Scientist: The target is Plasmid stabilization system: MTFKVRFTTEASNDLVRLYEFAANNDPQAADRAFNTIDNAWRVLEEFPFSCRKAEGGDPFIRELVIPFGASGYVALFEIEGESTVTILAVRHQLEDDYH

The starting antibody Fv, numbered sequentially along each chain, is: VH: QVQLVQSGAEVKKPGSSVKVSCKASGGSSSLLGISWVRQAPGQGLEYLGWIKADRGTTKYNEKFKGRVTITADKSTSTAYMELSSLRSEDTAVYYCARNAMSFLPILAFVYWGQGTMVTVSS VL: DVVMTQSPLSLPVTLGQPASISCRSSQSLKDSNGFNLLYWFQQRPGQSPRRLIYKVSERYSGVPDRFSGSGSGTDFTLKISRVEAEDVGVYYCMQDTDDSLTFGQGTKLEIK

Folding the sequences together gives this model.
Amino acid sequence: MTFKVRFTTEASNDLVRLYEFAANNDPQAADRAFNTIDNAWRVLEEFPFSCRKAEGGDPFIRELVIPFGASGYVALFEIEGESTVTILAVRHQLEDDYH
Amino acid sequence: QVQLVQSGAEVKKPGSSVKVSCKASGGSSSLLGISWVRQAPGQGLEYLGWIKADRGTTKYNEKFKGRVTITADKSTSTAYMELSSLRSEDTAVYYCARNAMSFLPILAFVYWGQGTMVTVSS
Amino acid sequence: DVVMTQSPLSLPVTLGQPASISCRSSQSLKDSNGFNLLYWFQQRPGQSPRRLIYKVSERYSGVPDRFSGSGSGTDFTLKISRVEAEDVGVYYCMQDTDDSLTFGQGTKLEIK
Repeated sequence: MTFKVRFTTEASNDLVRLYEFAANNDPQAADRAFNTIDNAWRVLEEFPFSCRKAEGGDPFIRELVIPFGASGYVALFEIEGESTVTILAVRHQLEDDYH
Repeated sequence: QVQLVQSGAEVKKPGSSVKVSCKASGGSSSLLGISWVRQAPGQGLEYLGWIKADRGTTKYNEKFKGRVTITADKSTSTAYMELSSLRSEDTAVYYCARNAMSFLPILAFVYWGQGTMVTVSS
Repeated sequence: DVVMTQSPLSLPVTLGQPASISCRSSQSLKDSNGFNLLYWFQQRPGQSPRRLIYKVSERYSGVPDRFSGSGSGTDFTLKISRVEAEDVGVYYCMQDTDDSLTFGQGTKLEIK
């Protein structure tokens, strides 16, 4: 069984913001980072319940940790039924919270 | 730095096929999402389709459904677009463009190839 | 299919003056969250296209602030506040609300 991964508007905006920031600093590193992020979505297609639970106690709200270099990214997502994962927000690990 | 390098110009006869290649180099060598667009001389851009290279999933502009085939070879970091049953109106420059992420068109067309001129004439 | 219609198709402007390009869609470009999935591209002579604007009004990195976008629903505008020589080229709107991305016909901007 595989899950379909989709994105909220907030998560899509987060990804544009993160890409533009990384690309402005180092375009080649940004490309590598986003290749890493894109590959990480495959974990959610196969094993969304293997990811850690987010704060708040809802077992269907989880975080995917995406290491890259000395830091990385975190995606907040919701598991919906038996077929869908929705990415709710994405942040850099050094950010204090989701935007 | 990331580059998309396309195969050279082609001259084709009506009724034949053309296969244009697009090789990714620099940065990430992944072809996570590759879009194809064409531009006839003196005319605007026309979307052909898209491939998610890691899964082989494709989407085509319905106008070209049945004539266009988009494929990828991850081992060589190369995408291909094949257009069959060529007509004179298929004369155009064909571009590939790489997306930063395969699931989000908002991050589409980040890097463009140099274009490949395909001329269809008798 | 969503049809994208640009006007004018040819836009001669005097250097330093403003320019305005219209783009109309055959149906609303709003997604379920109210965002319009409308993009602008620039193609300078002899070059591949490049991204200018996403979501109607948001500039991509490296795009000068003299470029601005506006509009909603089916009616959208790209403005260049003061045209510079390097702005010569063809401008395309694009929509992304169906499974098949579609472009407008293009507007050729020239210095007169």

Colleague: All structures and binding outcomes here are computed predictions, with no measurements behind them.

Scientist: Which binds more tightly, heavy-chain Met101→Val/Ser102→Arg or the starting baseline?

Colleague: The baseline, as predicted, so it stays. Met101 lies against target Phe7, Leu15, Asp38 and Trp41, whereas the shorter valine reaches only target Phe34. Arg102 trades hydrogen bonds to target Asp38 for a salt bridge, but approaches the positive target Arg42. Lost packing or repulsion could be responsible.

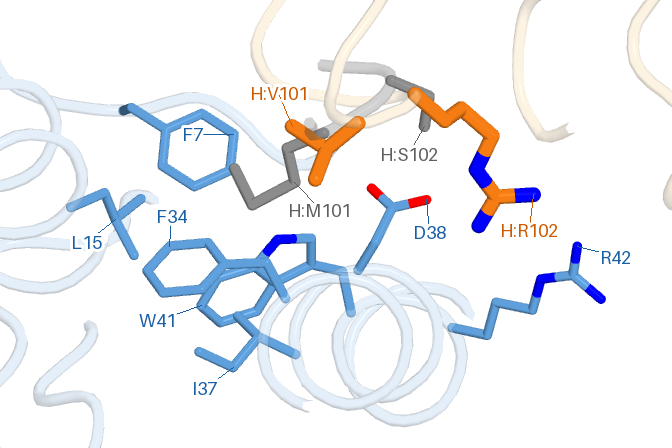
Heavy-chain Met101→Val/Ser102→Arg near target Phe34, Asp38 and Arg42, with old side chains gray, new ones orange and target residues blue. Here and below, any dashes link polar atoms that lie close in one sampled model; the text goes by what most predictions agree on, which may be fewer bonds.

Scientist: Does light-chain Tyr54→Met/Ser61→Glu improve binding?

Colleague: No, predicted binding is far worse. Tyr54 normally rests on target Val16, and Ser61 makes a backbone hydrogen bond with target Glu20. A second glutamate might repel that acid, but the mutant has no reliable placement to check.

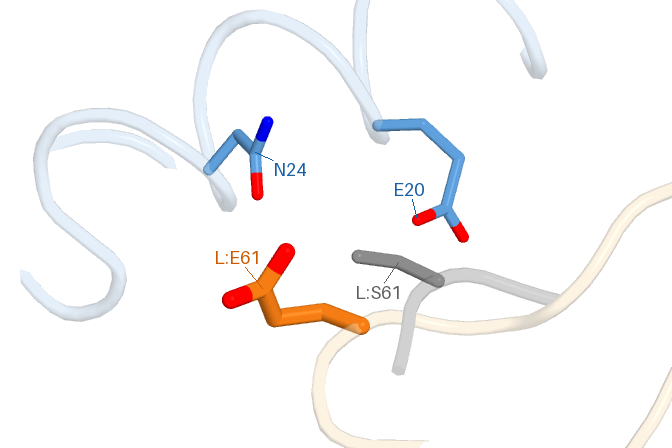
Light-chain Ser61→Glu beside target Glu20 and Asn24.

Scientist: Does heavy-chain Asp54→Asn/Phe103→Tyr disrupt association?

Colleague: No, modelled association is about the same. Asn54 exchanges a salt bridge with target Arg42 for hydrogen bonds to target Asp38, Asn39 and Arg42. Tyr103 keeps the ring against target Phe7 and Trp41 and hydrogen-bonds to target Glu45. Gains and losses may cancel, and neither substitution is kept.

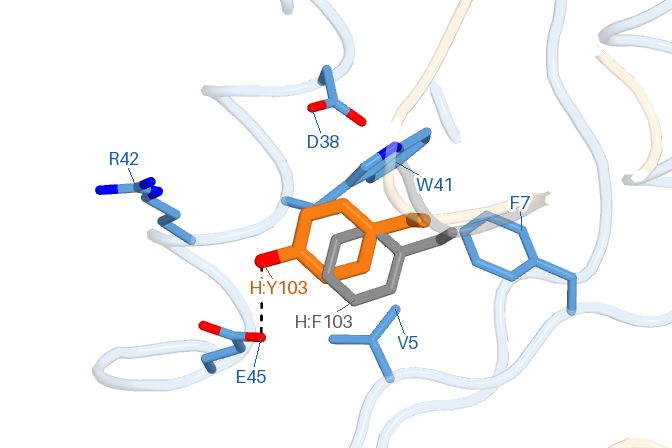
Heavy-chain Phe103→Tyr among target Phe7, Trp41 and Glu45.

Scientist: Which way does binding move with heavy-chain Phe103→Gly/light-chain Phe35→Pro?

Colleague: Neither way appreciably, in the prediction. Glycine gives up the packing on target Phe7 and Trp41, while proline still meets target Thr9. The contacts don't explain why losing the ring costs so little.

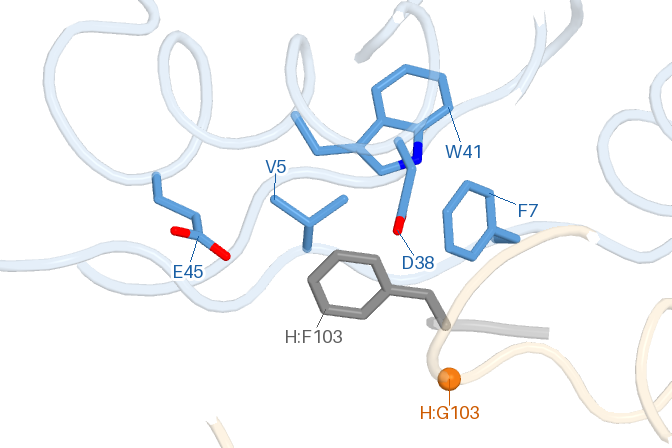
Heavy-chain Phe103→Gly opposite target Phe7 and Trp41.

Scientist: How does heavy-chain Phe103→Lys/light-chain Tyr54→Val compare with the baseline?

Colleague: The baseline is expected to bind far better. The mutant cannot be placed confidently. Lysine may put a charge against target Phe7 and Trp41, and valine may fall short of target Val16.

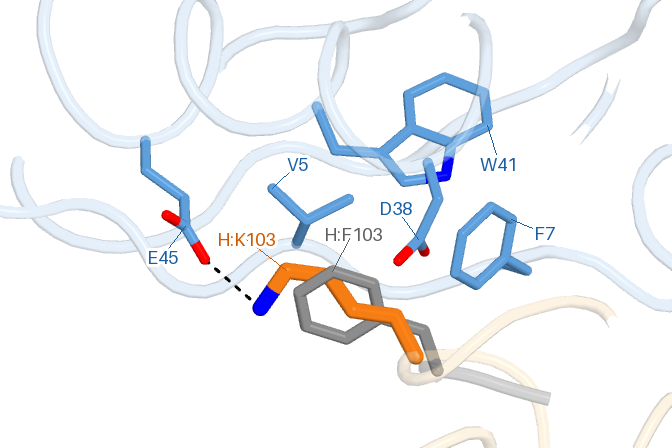
Heavy-chain Phe103→Lys near target Phe7, Trp41 and Glu45.

Scientist: Does heavy-chain Ala100→Leu/Phe103→Tyr improve binding?

Colleague: Yes, predicted binding goes up, and this becomes the baseline. Leu100 keeps the contact with target Tyr19 and offers more nonpolar surface. Tyr103 retains target Phe7 and Trp41, reaches target Val5 and hydrogen-bonds to target Glu45. The light chain also picks up target Arg6. The earlier Tyr103 mutant was neutral, which suggests Leu100 matters, but neither substitution is isolated.

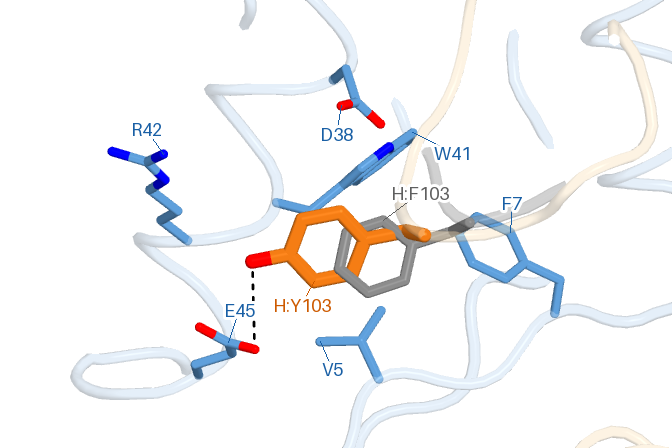
Heavy-chain Phe103→Tyr among target Val5, Phe7, Trp41 and Glu45.

Scientist: Does heavy-chain Leu32→Tyr/Leu100→Gly disrupt association?

Colleague: Yes, severely in the prediction, with no dependable bound arrangement. Glycine removes the side chain that meets target Tyr19, and tyrosine might crowd target Asn35, where Leu32 sits.

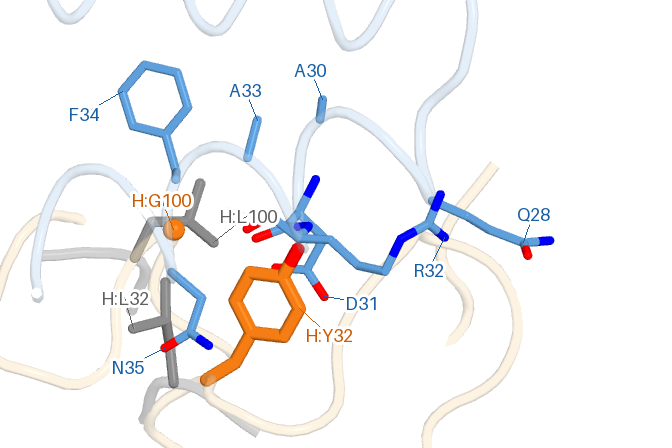
Heavy-chain Leu32→Tyr/Leu100→Gly overlaid on the baseline's pose, near target Asp31, Phe34 and Asn35.

Scientist: In which direction does heavy-chain Leu104→Ile/light-chain Phe35→Leu take binding?

Colleague: Sharply downward, as computed. Isoleucine keeps target Phe7 but loses target Ser12. In this baseline Phe35 spreads across target Phe7, Thr8, Thr9 and Ser12, and leucine holds none of them steadily. The broad ring may suit that surface better.

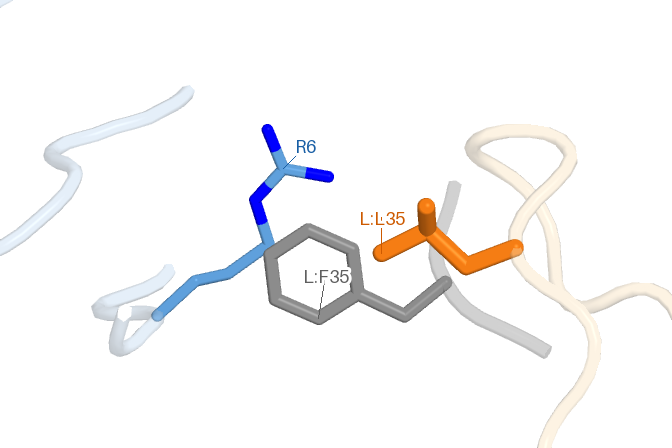
Light-chain Phe35→Leu near target Arg6, with the old binder overlaid on the new pose.

Scientist: Which binds more tightly, heavy-chain Lys52→Asn/light-chain Asn33→Trp or the baseline?

Colleague: Neither; their predictions look equivalent. Asn52 loses the salt bridge to target Asp38. Trp33 lies against target Phe7 and Thr8, giving up a hydrogen bond to the Phe7 backbone. New packing may offset the polar losses, and the baseline stays.

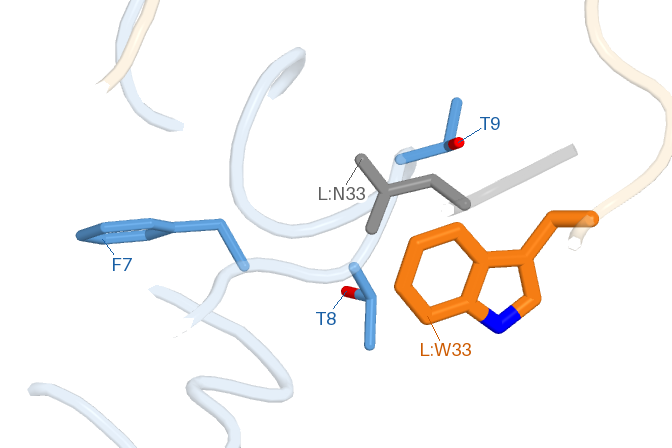
Light-chain Asn33→Trp near target Phe7, Thr8 and Thr9, with the old binder overlaid on the new pose.

Scientist: Does heavy-chain Arg55→Asp/light-chain Ser61→Asn bind better?

Colleague: No, it is predicted to bind worse. Asp55 turns a like-charge encounter with target Arg42 into a salt bridge, but forfeits arginine's salt bridge and hydrogen bond to target Asp38. Asn61 still touches target Glu20, without the backbone hydrogen bond. The losses seem to outweigh the gain.

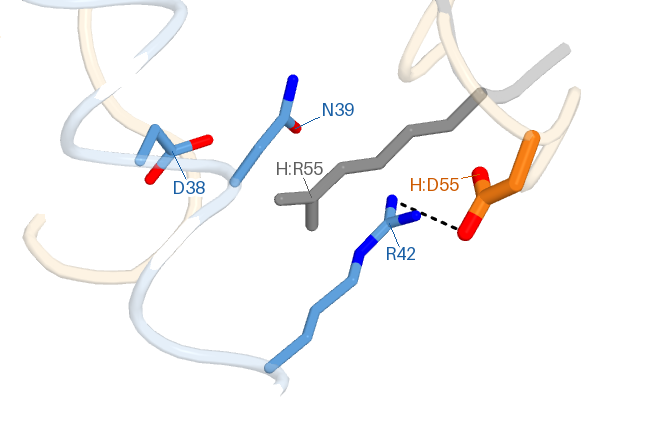
Heavy-chain Arg55→Asp beside target Asp38, Asn39 and Arg42.

Scientist: Does light-chain Phe35→Arg/Tyr60→Trp disrupt association?

Colleague: Yes, modelled association is much weaker. Arg35 meets target Arg6 instead of the patch around target Thr9, and Trp60 loses tyrosine's faint contact with target Val16 and Glu20. Losing that patch is again a plausible cause.

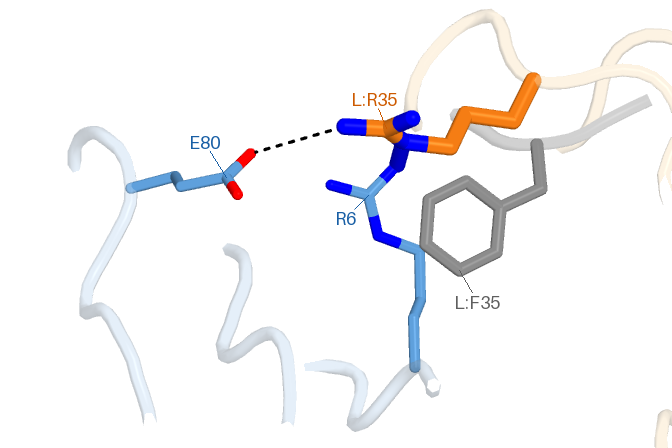
Light-chain Phe35→Arg near target Arg6 and Glu80, with the old binder overlaid on the new pose.

Scientist: Which way does binding go with heavy-chain Ser102→Phe/Leu104→Asn?

Colleague: There is no clear predicted shift, so the baseline stands. Phe102 loses serine's side-chain hydrogen bond to target Asp38 but keeps the backbone one. Asn104 stays against target Phe7 and hydrogen-bonds to target Ser12, which may accommodate its polarity.

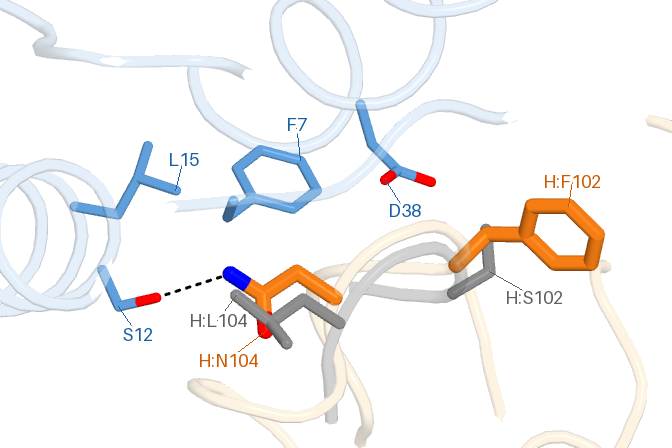
Heavy-chain Ser102→Phe/Leu104→Asn near target Phe7, Ser12 and Asp38.

Scientist: Compare heavy-chain Asp54→Gln/Tyr111→Trp with the baseline. Which is tighter?

Colleague: The baseline, by a wide predicted margin. Asp54 only grazes target Asn39, as Tyr111 does target Tyr19, and the mutant has no trustworthy placement. Such faint contacts don't explain the drop.

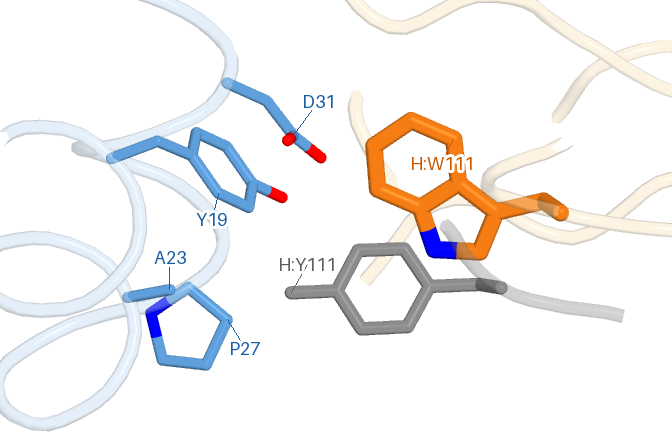
Heavy-chain Tyr111→Trp near target Tyr19, Pro27 and Asp31.

Scientist: Does heavy-chain Arg98→Gln/light-chain Glu58→Thr improve binding?

Colleague: No, computed binding is far worse. Neutral glutamine cannot maintain the salt bridge to target Asp31, while light-chain position 58 merely brushes target Asn13 either way. The lost charge pair is the likelier cause.

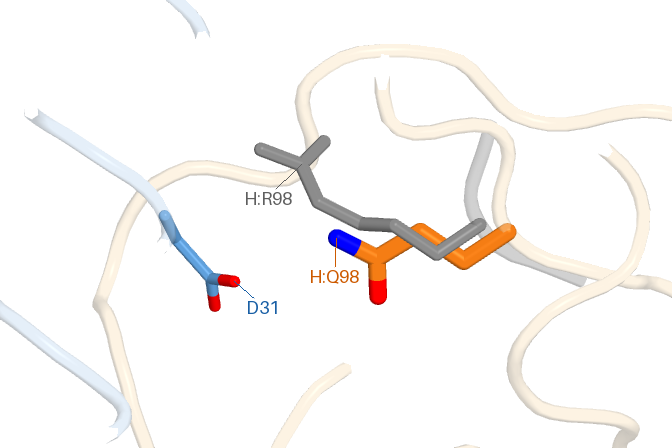
Heavy-chain Arg98→Gln facing target Asp31.

Scientist: Does heavy-chain Leu107→Phe/light-chain Glu58→Asn disrupt association?

Colleague: Yes, predicted association weakens. Phe107 adds target Leu15 to leucine's contacts with target Val16, Tyr19 and Phe34, and Asn58 remains peripheral. However, heavy-chain Val2 loses target Pro27 and Gln28, and heavy-chain Val110 loses target Tyr19, which may outweigh the gain.

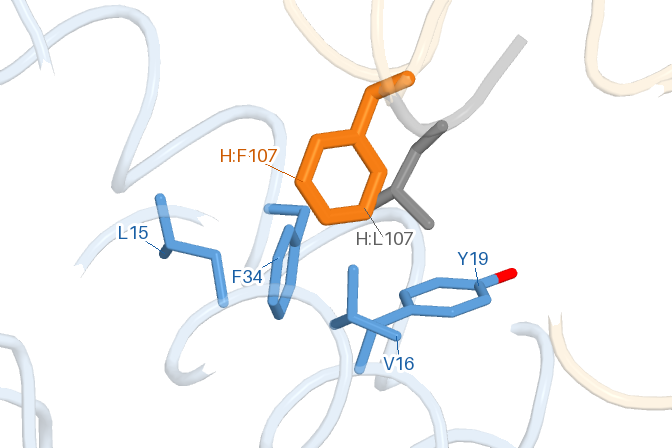
Heavy-chain Leu107→Phe among target Leu15, Val16, Tyr19 and Phe34.

Scientist: In which direction does heavy-chain Ser102→Glu/Leu107→Phe move binding?

Colleague: Upward in the prediction, making this the baseline. Phe107 again adds target Leu15, this time without those heavy-chain Val2 and Val110 losses. Glu102 keeps the backbone hydrogen bond to target Asp38 but brings like charges together, so its contacts offer no obvious benefit. The credit belongs to the pair.

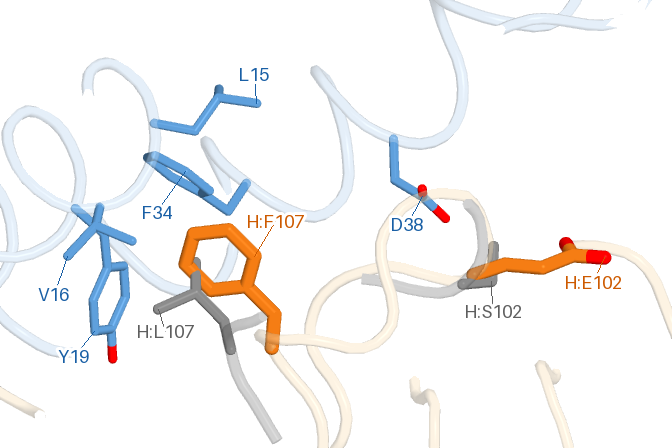
Heavy-chain Ser102→Glu/Leu107→Phe near target Leu15, Tyr19, Phe34 and Asp38.

Scientist: Which binds more tightly, heavy-chain Ile106→Val/light-chain Tyr54→Phe or that baseline?

Colleague: The baseline is predicted to. Val106 gains firmer contact with target Val16, but Phe54, lacking the hydroxyl, nearly loses it. Light-chain backbone hydrogen bonds with target Arg6 and Glu20 also disappear, perhaps reflecting a shifted fit.

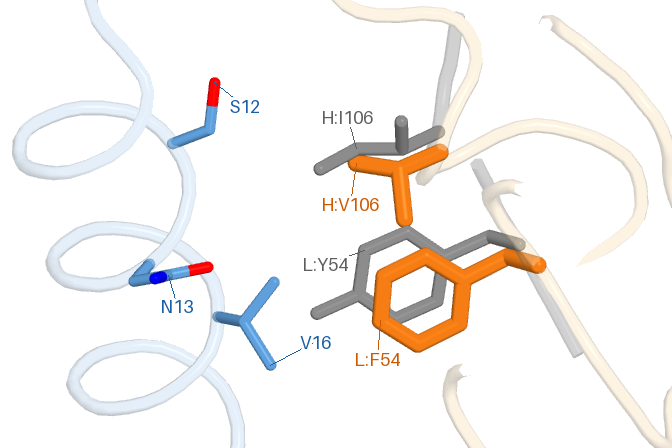
Heavy-chain Ile106→Val/light-chain Tyr54→Phe near target Ser12, Asn13 and Val16.

Scientist: Which design is best overall?

Colleague: The one carrying heavy-chain Ala100→Leu/Ser102→Glu/Phe103→Tyr/Leu107→Phe. It is predicted to bind far better than the start, with moderate confidence in its interface: VH: QVQLVQSGAEVKKPGSSVKVSCKASGGSSSLLGISWVRQAPGQGLEYLGWIKADRGTTKYNEKFKGRVTITADKSTSTAYMELSSLRSEDTAVYYCARNLMEYLPIFAFVYWGQGTMVTVSS VL: DVVMTQSPLSLPVTLGQPASISCRSSQSLKDSNGFNLLYWFQQRPGQSPRRLIYKVSERYSGVPDRFSGSGSGTDFTLKISRVEAEDVGVYYCMQDTDDSLTFGQGTKLEIK

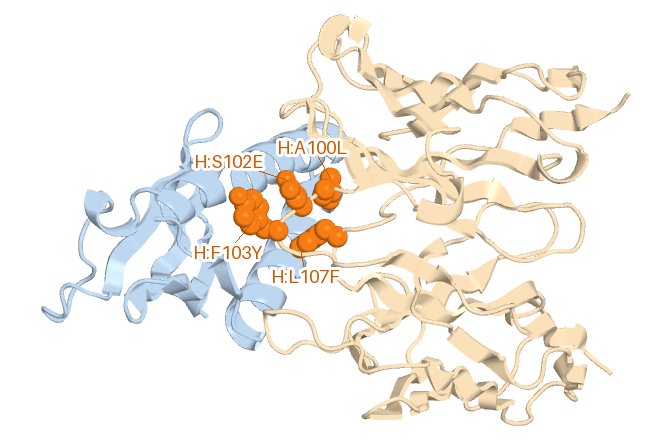
The final complex, with the target pale blue, the binder pale orange and side chains that differ from the start as orange spheres.

Scientist: What does this target want from a binder?

Colleague: The predictions favor large nonpolar side chains in the third heavy-chain loop, with Leu100, Met101 and Phe107 covering the helical face around target Leu15, Tyr19 and Phe34. Heavy-chain Tyr103 suits target Phe7, Trp41 and Glu45, though its ring may be dispensable. Heavy-chain position 102 seems tolerant while its backbone bond to target Asp38 survives.

Around that core, they favor positive heavy-chain Arg98 facing target Asp31, light-chain Phe35 across the target Thr9 patch, light-chain Tyr54 on target Val16, and small light-chain Ser61 beside target Glu20. They argue against replacing those residues in the improved design, shrinking heavy-chain positions 100 or 101, or reversing the charge of heavy-chain Arg55. Since every substitution comes paired with another, each single-position preference remains an inference.